Target, a polymerase nucleotidyl transferase domain-containing protein from the TACK group (possibly a single domain of it): MELFRKATLLLRREGVLSIIFFGSRVIGKYKKDSDLDVLIIVRDEAKGLNFSESRIRFLKDTNIYLDTVIMTNTEFENNLALGTVLMGVSIAYCVTYDEINAYEKIENWSKEIRKYGAVLELPYGKFIVGRTIRKCKISFD

Starting antibody Fv: VH: EVQLVQSGAEVKKPGSSVKVSCKASGYTFTDYAMHWVRQAPGQGLEWIGEINPKNGTKKYNQKFKDRATLTVDKSTSTAYMELSSLRSEDTAVYYCARLSVENDQLYFDVWGQGTLVTVSS VL: DIQMTQSPSSVSASVGDRVTITCKASQSISNYLAWYQQKPGKSPKLLIYKANTLQSGVPSRFSDSGSGTDFTLTISSLQPEDFATYFCQQNLLFPLTFGGGTKVEIK

Predicted starting complex, target first:
Amino acid sequence: MELFRKATLLLRREGVLSIIFFGSRVIGKYKKDSDLDVLIIVRDEAKGLNFSESRIRFLKDTNIYLDTVIMTNTEFENNLALGTVLMGVSIAYCVTYDEINAYEKIENWSKEIRKYGAVLELPYGKFIVGRTIRKCKISFD
Amino acid sequence: EVQLVQSGAEVKKPGSSVKVSCKASGYTFTDYAMHWVRQAPGQGLEWIGEINPKNGTKKYNQKFKDRATLTVDKSTSTAYMELSSLRSEDTAVYYCARLSVENDQLYFDVWGQGTLVTVSS
Amino acid sequence: DIQMTQSPSSVSASVGDRVTITCKASQSISNYLAWYQQKPGKSPKLLIYKANTLQSGVPSRFSDSGSGTDFTLTISSLQPEDFATYFCQQNLLFPLTFGGGTKVEIK
């Protein structure tokens, strides 16, 4: 949770609409040096936002790589679908900043895709598509 | 054997519409998303959109959103792609492709044979 | 949209040659990349997915490397059946996008 807080504070800025952690560190199946995976949803006009300095600072402060996936809000809505990274995000996610109700959008979409019953194999395990193992919504003020 | 069989080649005038069919066999049609991709002569591949055959939910490449319509008929295990307001640059081979979520990966594991659509005055 | 830039656009090669094809993404796609082979008059066929995993039935002479933005497909010893066009594809987010293709021709 301290990692999520630190990353959130480094990533929040004008144009960011939602910050969503996912992957091994949300699932709890990680090594000490595993990356921290984060989805950043930005306003459409903020597509060019750069997080390199925040990623460098996070690495310096924690010795952990912050692996960022950036989407505009329009891209996010269009990627609540099969065949995108959001299939993996639906397995386990933690929303720490949210202006667009992304938490509920992912939850609803996960219920829709659960009916496939398919297995998604990720580096940190095999998971049933749409079956959320962990979800959280935490605000850092 | 898993197969996707598409309708035959079509010649169309500018401003008209085309509807390409893709009949699926050898698998449970509603378990896999269907995608549509086109290839202009001598060029690369361009994604048109996705339809979830279980509930009819659609996602489009924004380039085609106002002109493309994806539908399915579950009773015949057939997907359809309709493209309206055709232009000469829509001349291409149109493919249906099944998205695999089996074997732990997201990829197009089965493709239709392609349907050539020629748009000429 | 994530643009996929593929090079070279064509290569002339002989049987037994080592062929290298590169693919660059306009932003990081981690390892969400697939390679397809397309022979004339045929639909594409999956070769490699997740930037390092051979599809079942694909010969071991096909390999790739890379992550992030830069990826390479290698054919270690070209065979007669490998003369085809090769495409990369990102599957990170919609719209799904493909490289422009590399035509491998007989010398």

Binder residues carry HC (heavy chain) or LC (light chain) and are numbered sequentially along each chain, not by an antibody scheme. Residues without a prefix are the target's. None of these binders was made or assayed; all structures and binding effects are predictions.

The site centred on a largely nonpolar loop, L80 to T84, and its flanking helices. HC A33, HC E50 and HC L99 surrounded L82, while CDR-L3 lay across V69, M71, N79 and V85. CDR-H2 reached K115 and Y116, and CDR-H3 extended to E121.

The first mutant, HC E50R, ranked far worse than the start. The glutamate had rested against L82, and with arginine the complex could not be modelled reliably. A longer, oppositely charged side chain may have been hard to accommodate beside this loop.

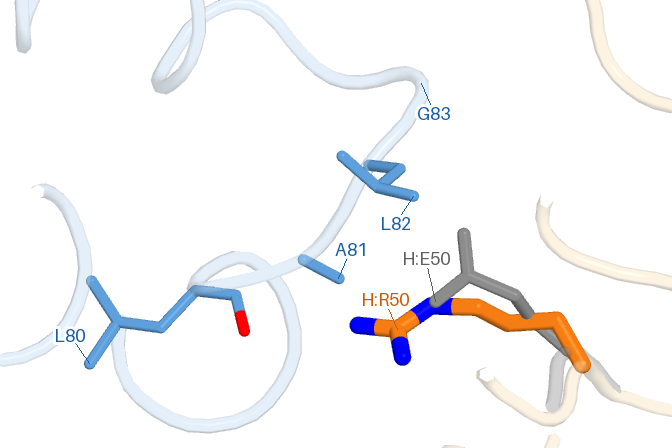
HC E50R overlaid on the earlier pose near L80 to G83, with the old side chain gray, the new one orange and target residues blue. Only one of the repeated predictions is pictured each time, with dashes for its possible hydrogen bonds; the text counts only contacts that most of the models share.

HC N52V combined with LC L92F ranked about level with the start, which remained the current lead. The valine only grazed L82 and Y116, where asparagine had leaned on Y116, and the phenylalanine preserved leucine's contacts with V69 and V85. Elsewhere, LC L93 reached N79 and HC E50 lost L82. The effects of the two substitutions could not be separated.

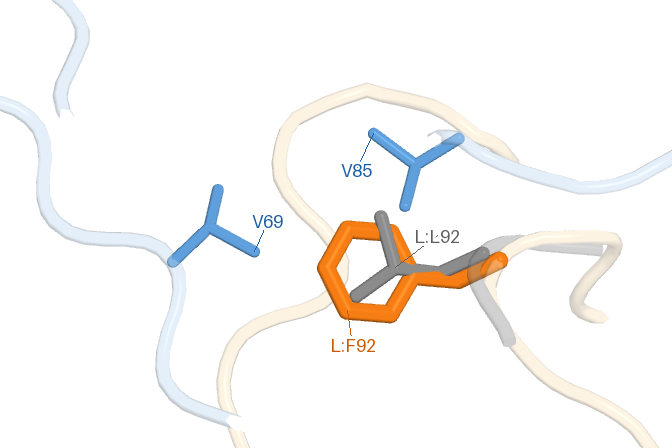
LC L92F beside V69 and V85.

HC N52Y together with LC L93F was predicted to boost binding, and this mutant became the current lead. The tyrosine held Y116 and added L82. Where leucine had met only M71, the phenylalanine also covered V69, E75 and N79. The LC D1 backbone gained a hydrogen bond to E75, while HC K54 lost its bond to the K115 backbone and HC V101 left M87. Broader packing plausibly explained the gain, though neither ring could be credited alone.

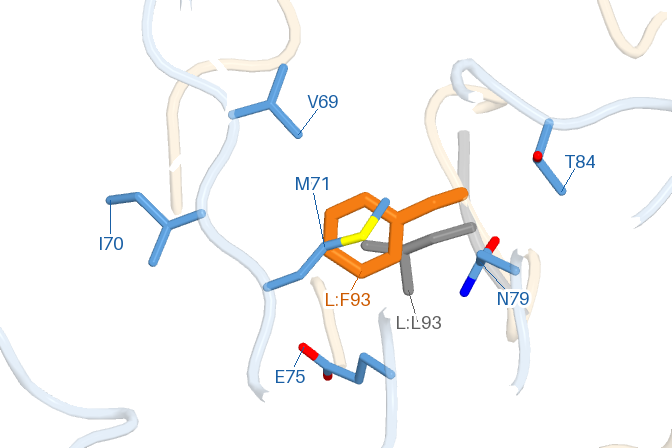
LC L93F among V69, M71, E75 and N79.

With LC Q27M, predicted affinity was far lower. This CDR-L1 glutamine had hydrogen-bonded to the backbone of I70, in a strand, and the mutant gave no trustworthy binding geometry. Methionine is similar in length but lacks the amide that probably secured this contact.

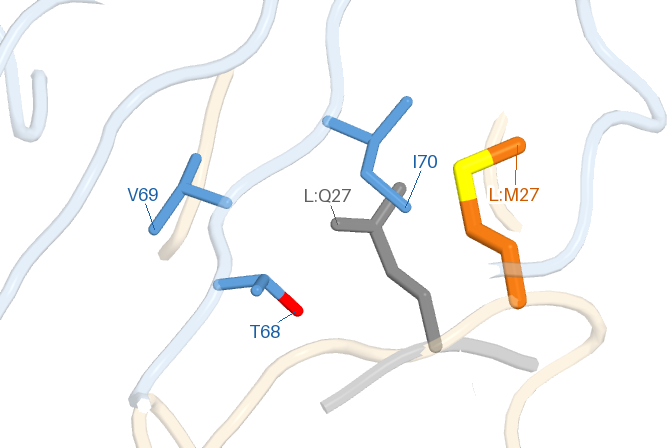
LC Q27M next to T68, V69 and I70.

LC F93S ranked far worse than the current lead. No dependable complex emerged, suggesting that a small hydroxyl could not replace the ring spanning V69, M71, E75 and N79.

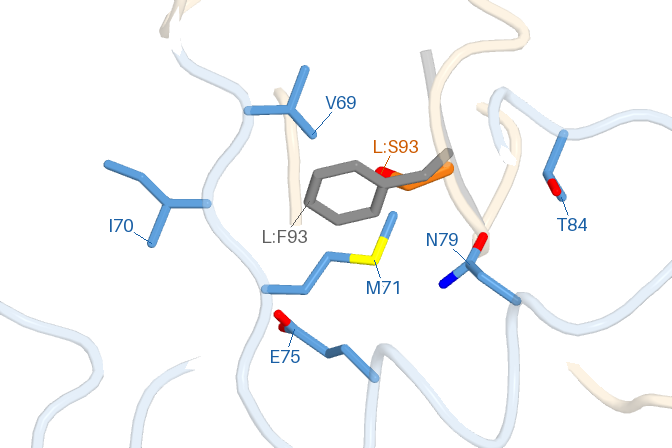
LC F93S with V69, M71, E75 and N79.

LC Q27W was expected to reduce affinity sharply. The binder's placement became uncertain, so no new contacts could be read. A bulky indole was presumably unable to reproduce glutamine's bond to the I70 backbone.

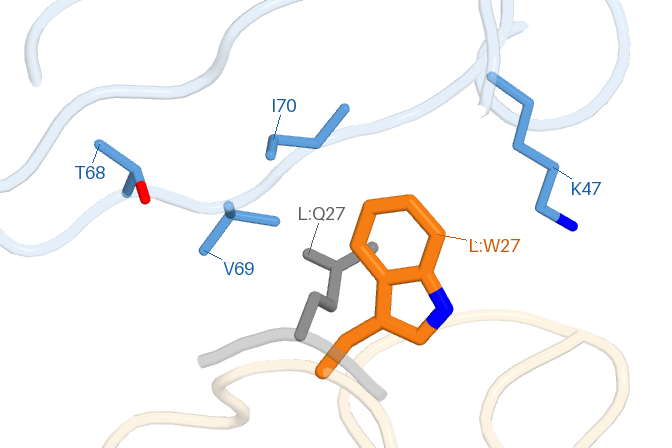
LC Q27W near K47, T68, V69 and I70.

LC F94S, in CDR-L3, was predicted to diminish binding greatly. The phenylalanine had lain against N79, A81 and T84, with its backbone hydrogen-bonded to N79. Serine could in principle make the same backbone bond, yet the mutant found no convincing fit, which pointed to the ring as the important part.

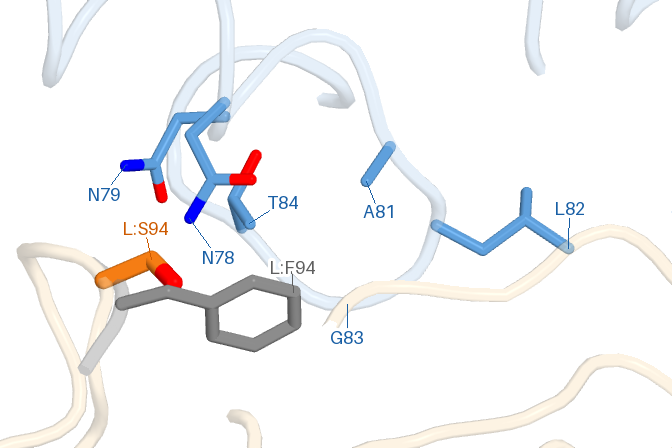
LC F94S overlaid on the earlier pose beside N79, A81 and T84.

LC S30R ranked better and was carried forward. The CDR-L1 serine had only brushed D67. Arginine formed salt bridges with D37 and D67 and lay against F22 and D67. Its length and positive charge appeared to suit an acidic patch that serine could hardly reach.

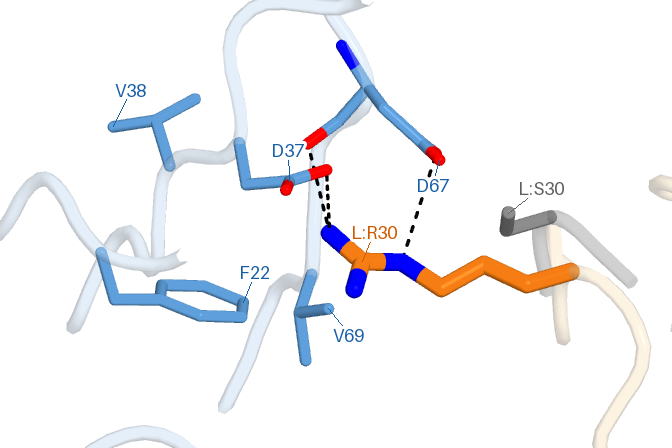
LC S30R with F22, D37 and D67.

HC N55D left predicted affinity essentially unchanged and was not adopted. The CDR-H2 asparagine had made no consistent contact, whereas aspartate formed a salt bridge with K115 and both touched and hydrogen-bonded to Y116. The cost of stripping water from the charges may have offset these gains.

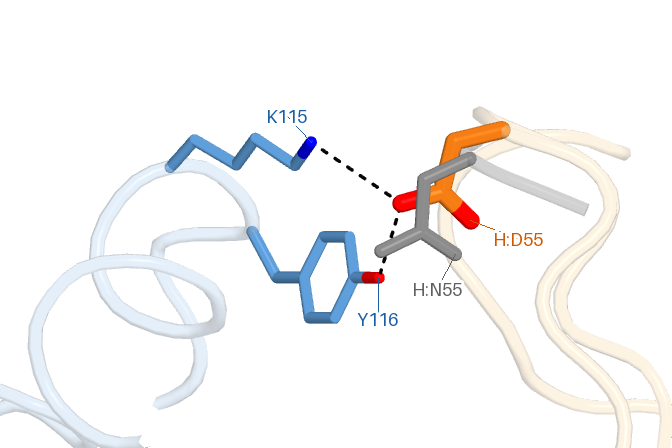
HC N55D beside K115 and Y116.

LC L92F, this time alone, ranked far worse. Like leucine, phenylalanine contacted V69 and V85 and kept the main-chain hydrogen bond with V85, but LC R30 no longer lay against D67. The larger ring may have disturbed that neighbour, although so modest a change did not fully explain the drop.

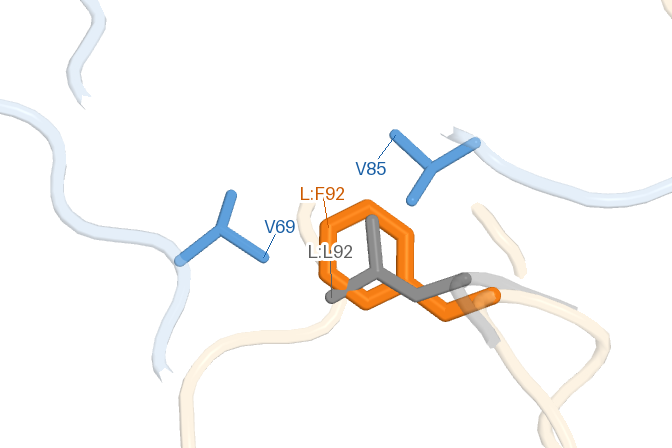
LC L92F with V69 and V85.

For LC L92G, predicted affinity was lower. The main-chain bond with V85 survived, but leucine's packing against V69 and V85 disappeared. LC Y32 and LC F93 picked up V85 and HC N55 bonded to Y116, while HC K59 lost N78 and LC D1 moved away from E75. The rearrangement apparently did not make up for the missing aliphatic side chain.

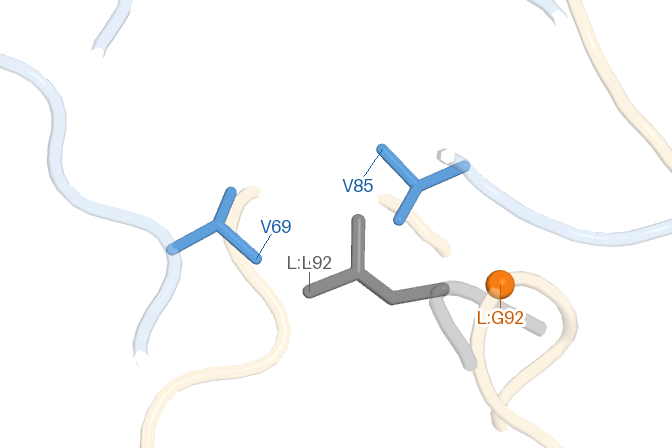
LC L92G beside V69 and V85.

LC F93S, now in the presence of LC R30, was expected to reduce affinity severely. Serine merely skimmed M71 and N79 and lost V69 and E75. LC Y32 gained contact with V85, but neither that nor the arginine seemed to compensate for the ring.

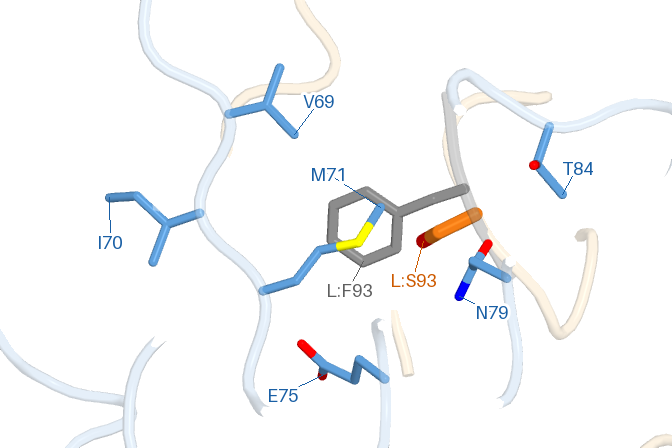
LC F93S among V69, M71, E75 and N79.

HC Y52V was expected to enhance affinity, and the mutant became the current lead. Valine contacted L82 and Y116 just as tyrosine had, so the contacts did not explain the gain; a compact side chain may have fitted between them more easily. In hindsight, LC L92F may have masked a benefit of this valine in their earlier pairing, though the background differed.

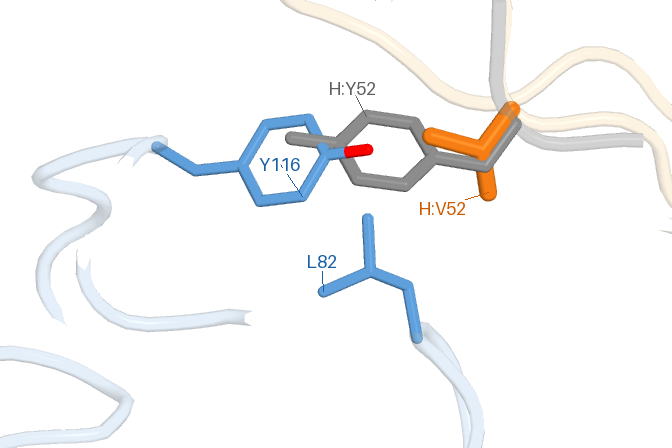
HC Y52V with L82 and Y116.

HC N55D, repeated alongside HC V52, ranked better and was kept. Asparagine had made only glancing contact with Y116. Aspartate again formed the K115 salt bridge and Y116 hydrogen bond, and now nestled against both residues. The two backgrounds differed only at HC position 52, so the smaller valine may have let it settle more favorably.

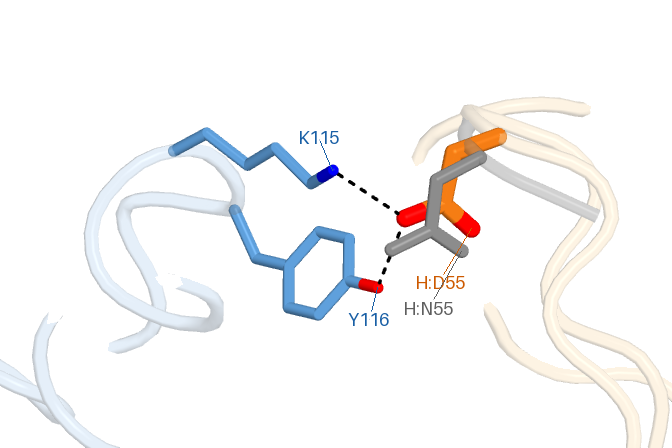
HC N55D next to K115 and Y116.

HC L106T made no appreciable difference to the ranking, and leucine stayed. This CDR-H3 residue had covered G83 and T84. Threonine gave up T84 but kept G83 and hydrogen-bonded to its backbone, while LC R30 gained packing against D37. The exchange looked roughly even.

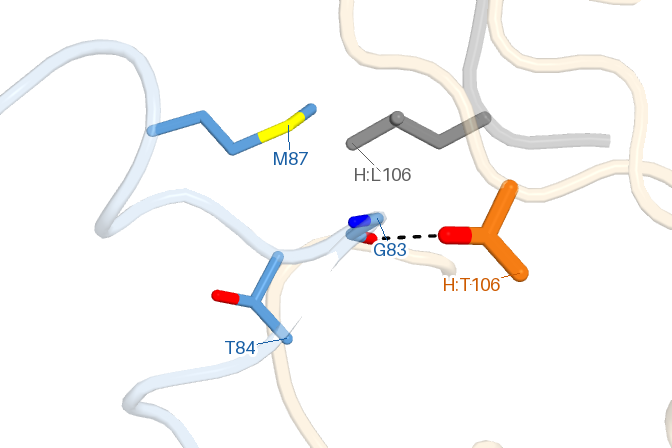
HC L106T near G83, T84 and M87.

HC N103Q, also in CDR-H3, ranked about the same as the current lead and was set aside. Asparagine had rested on E121, whereas glutamine barely reached V119 and E121. HC D104 also lost L122 and HC L106 lost T84, suggesting that these contacts contributed little.

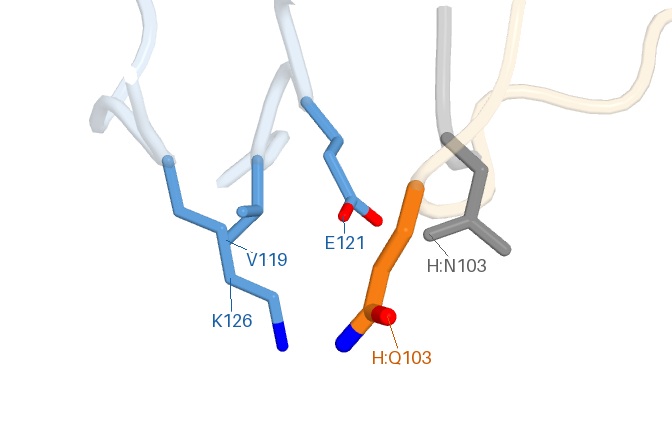
HC N103Q near V119, E121 and K126.

LC F93I was predicted to diminish binding substantially. Isoleucine retained M71 but lost V69, E75 and N79. HC L106 gained M87, while HC D55 lost its packing against K115 and Y116. Hydrophobicity alone seemed insufficient without the breadth of a ring.

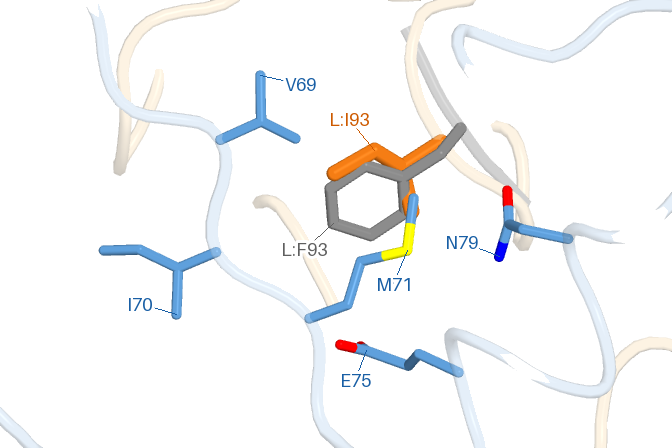
LC F93I with V69, M71, E75 and N79.

The best design carried HC N52V (by way of tyrosine), HC N55D, LC S30R and LC L93F. It ranked far better than the start, and its interface was predicted with confidence.

Final sequence: VH: EVQLVQSGAEVKKPGSSVKVSCKASGYTFTDYAMHWVRQAPGQGLEWIGEIVPKDGTKKYNQKFKDRATLTVDKSTSTAYMELSSLRSEDTAVYYCARLSVENDQLYFDVWGQGTLVTVSS VL: DIQMTQSPSSVSASVGDRVTITCKASQSIRNYLAWYQQKPGKSPKLLIYKANTLQSGVPSRFSDSGSGTDFTLTISSLQPEDFATYFCQQNLFFPLTFGGGTKVEIK

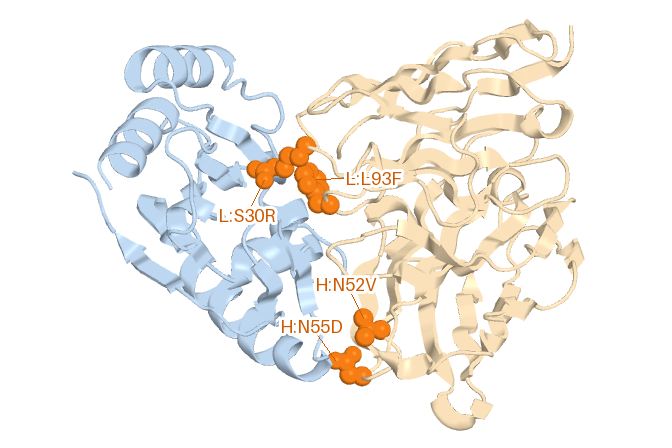
The whole final complex, with the target pale blue, the binder pale orange and side chains that differ from the start as orange spheres.

Against this target, the predictions favored a hydrophobic CDR-L3 core: LC L92 against V69 and V85, LC F93 across V69, M71, E75 and N79, and LC F94 against N79, A81 and T84. Around it they favored matched polar partners, with LC Q27 at the I70 backbone and LC R30 at D37 and D67. In CDR-H2 they preferred compact HC V52 between L82 and Y116, plus HC D55 facing K115, which helped with that valine but not with tyrosine. HC positions 103 and 106 tolerated the substitutions tried, without benefit. The predictions disfavored arginine at HC position 50, large nonpolar replacements for LC Q27, glycine or phenylalanine at LC position 92, and loss of either aromatic ring at LC positions 93 and 94.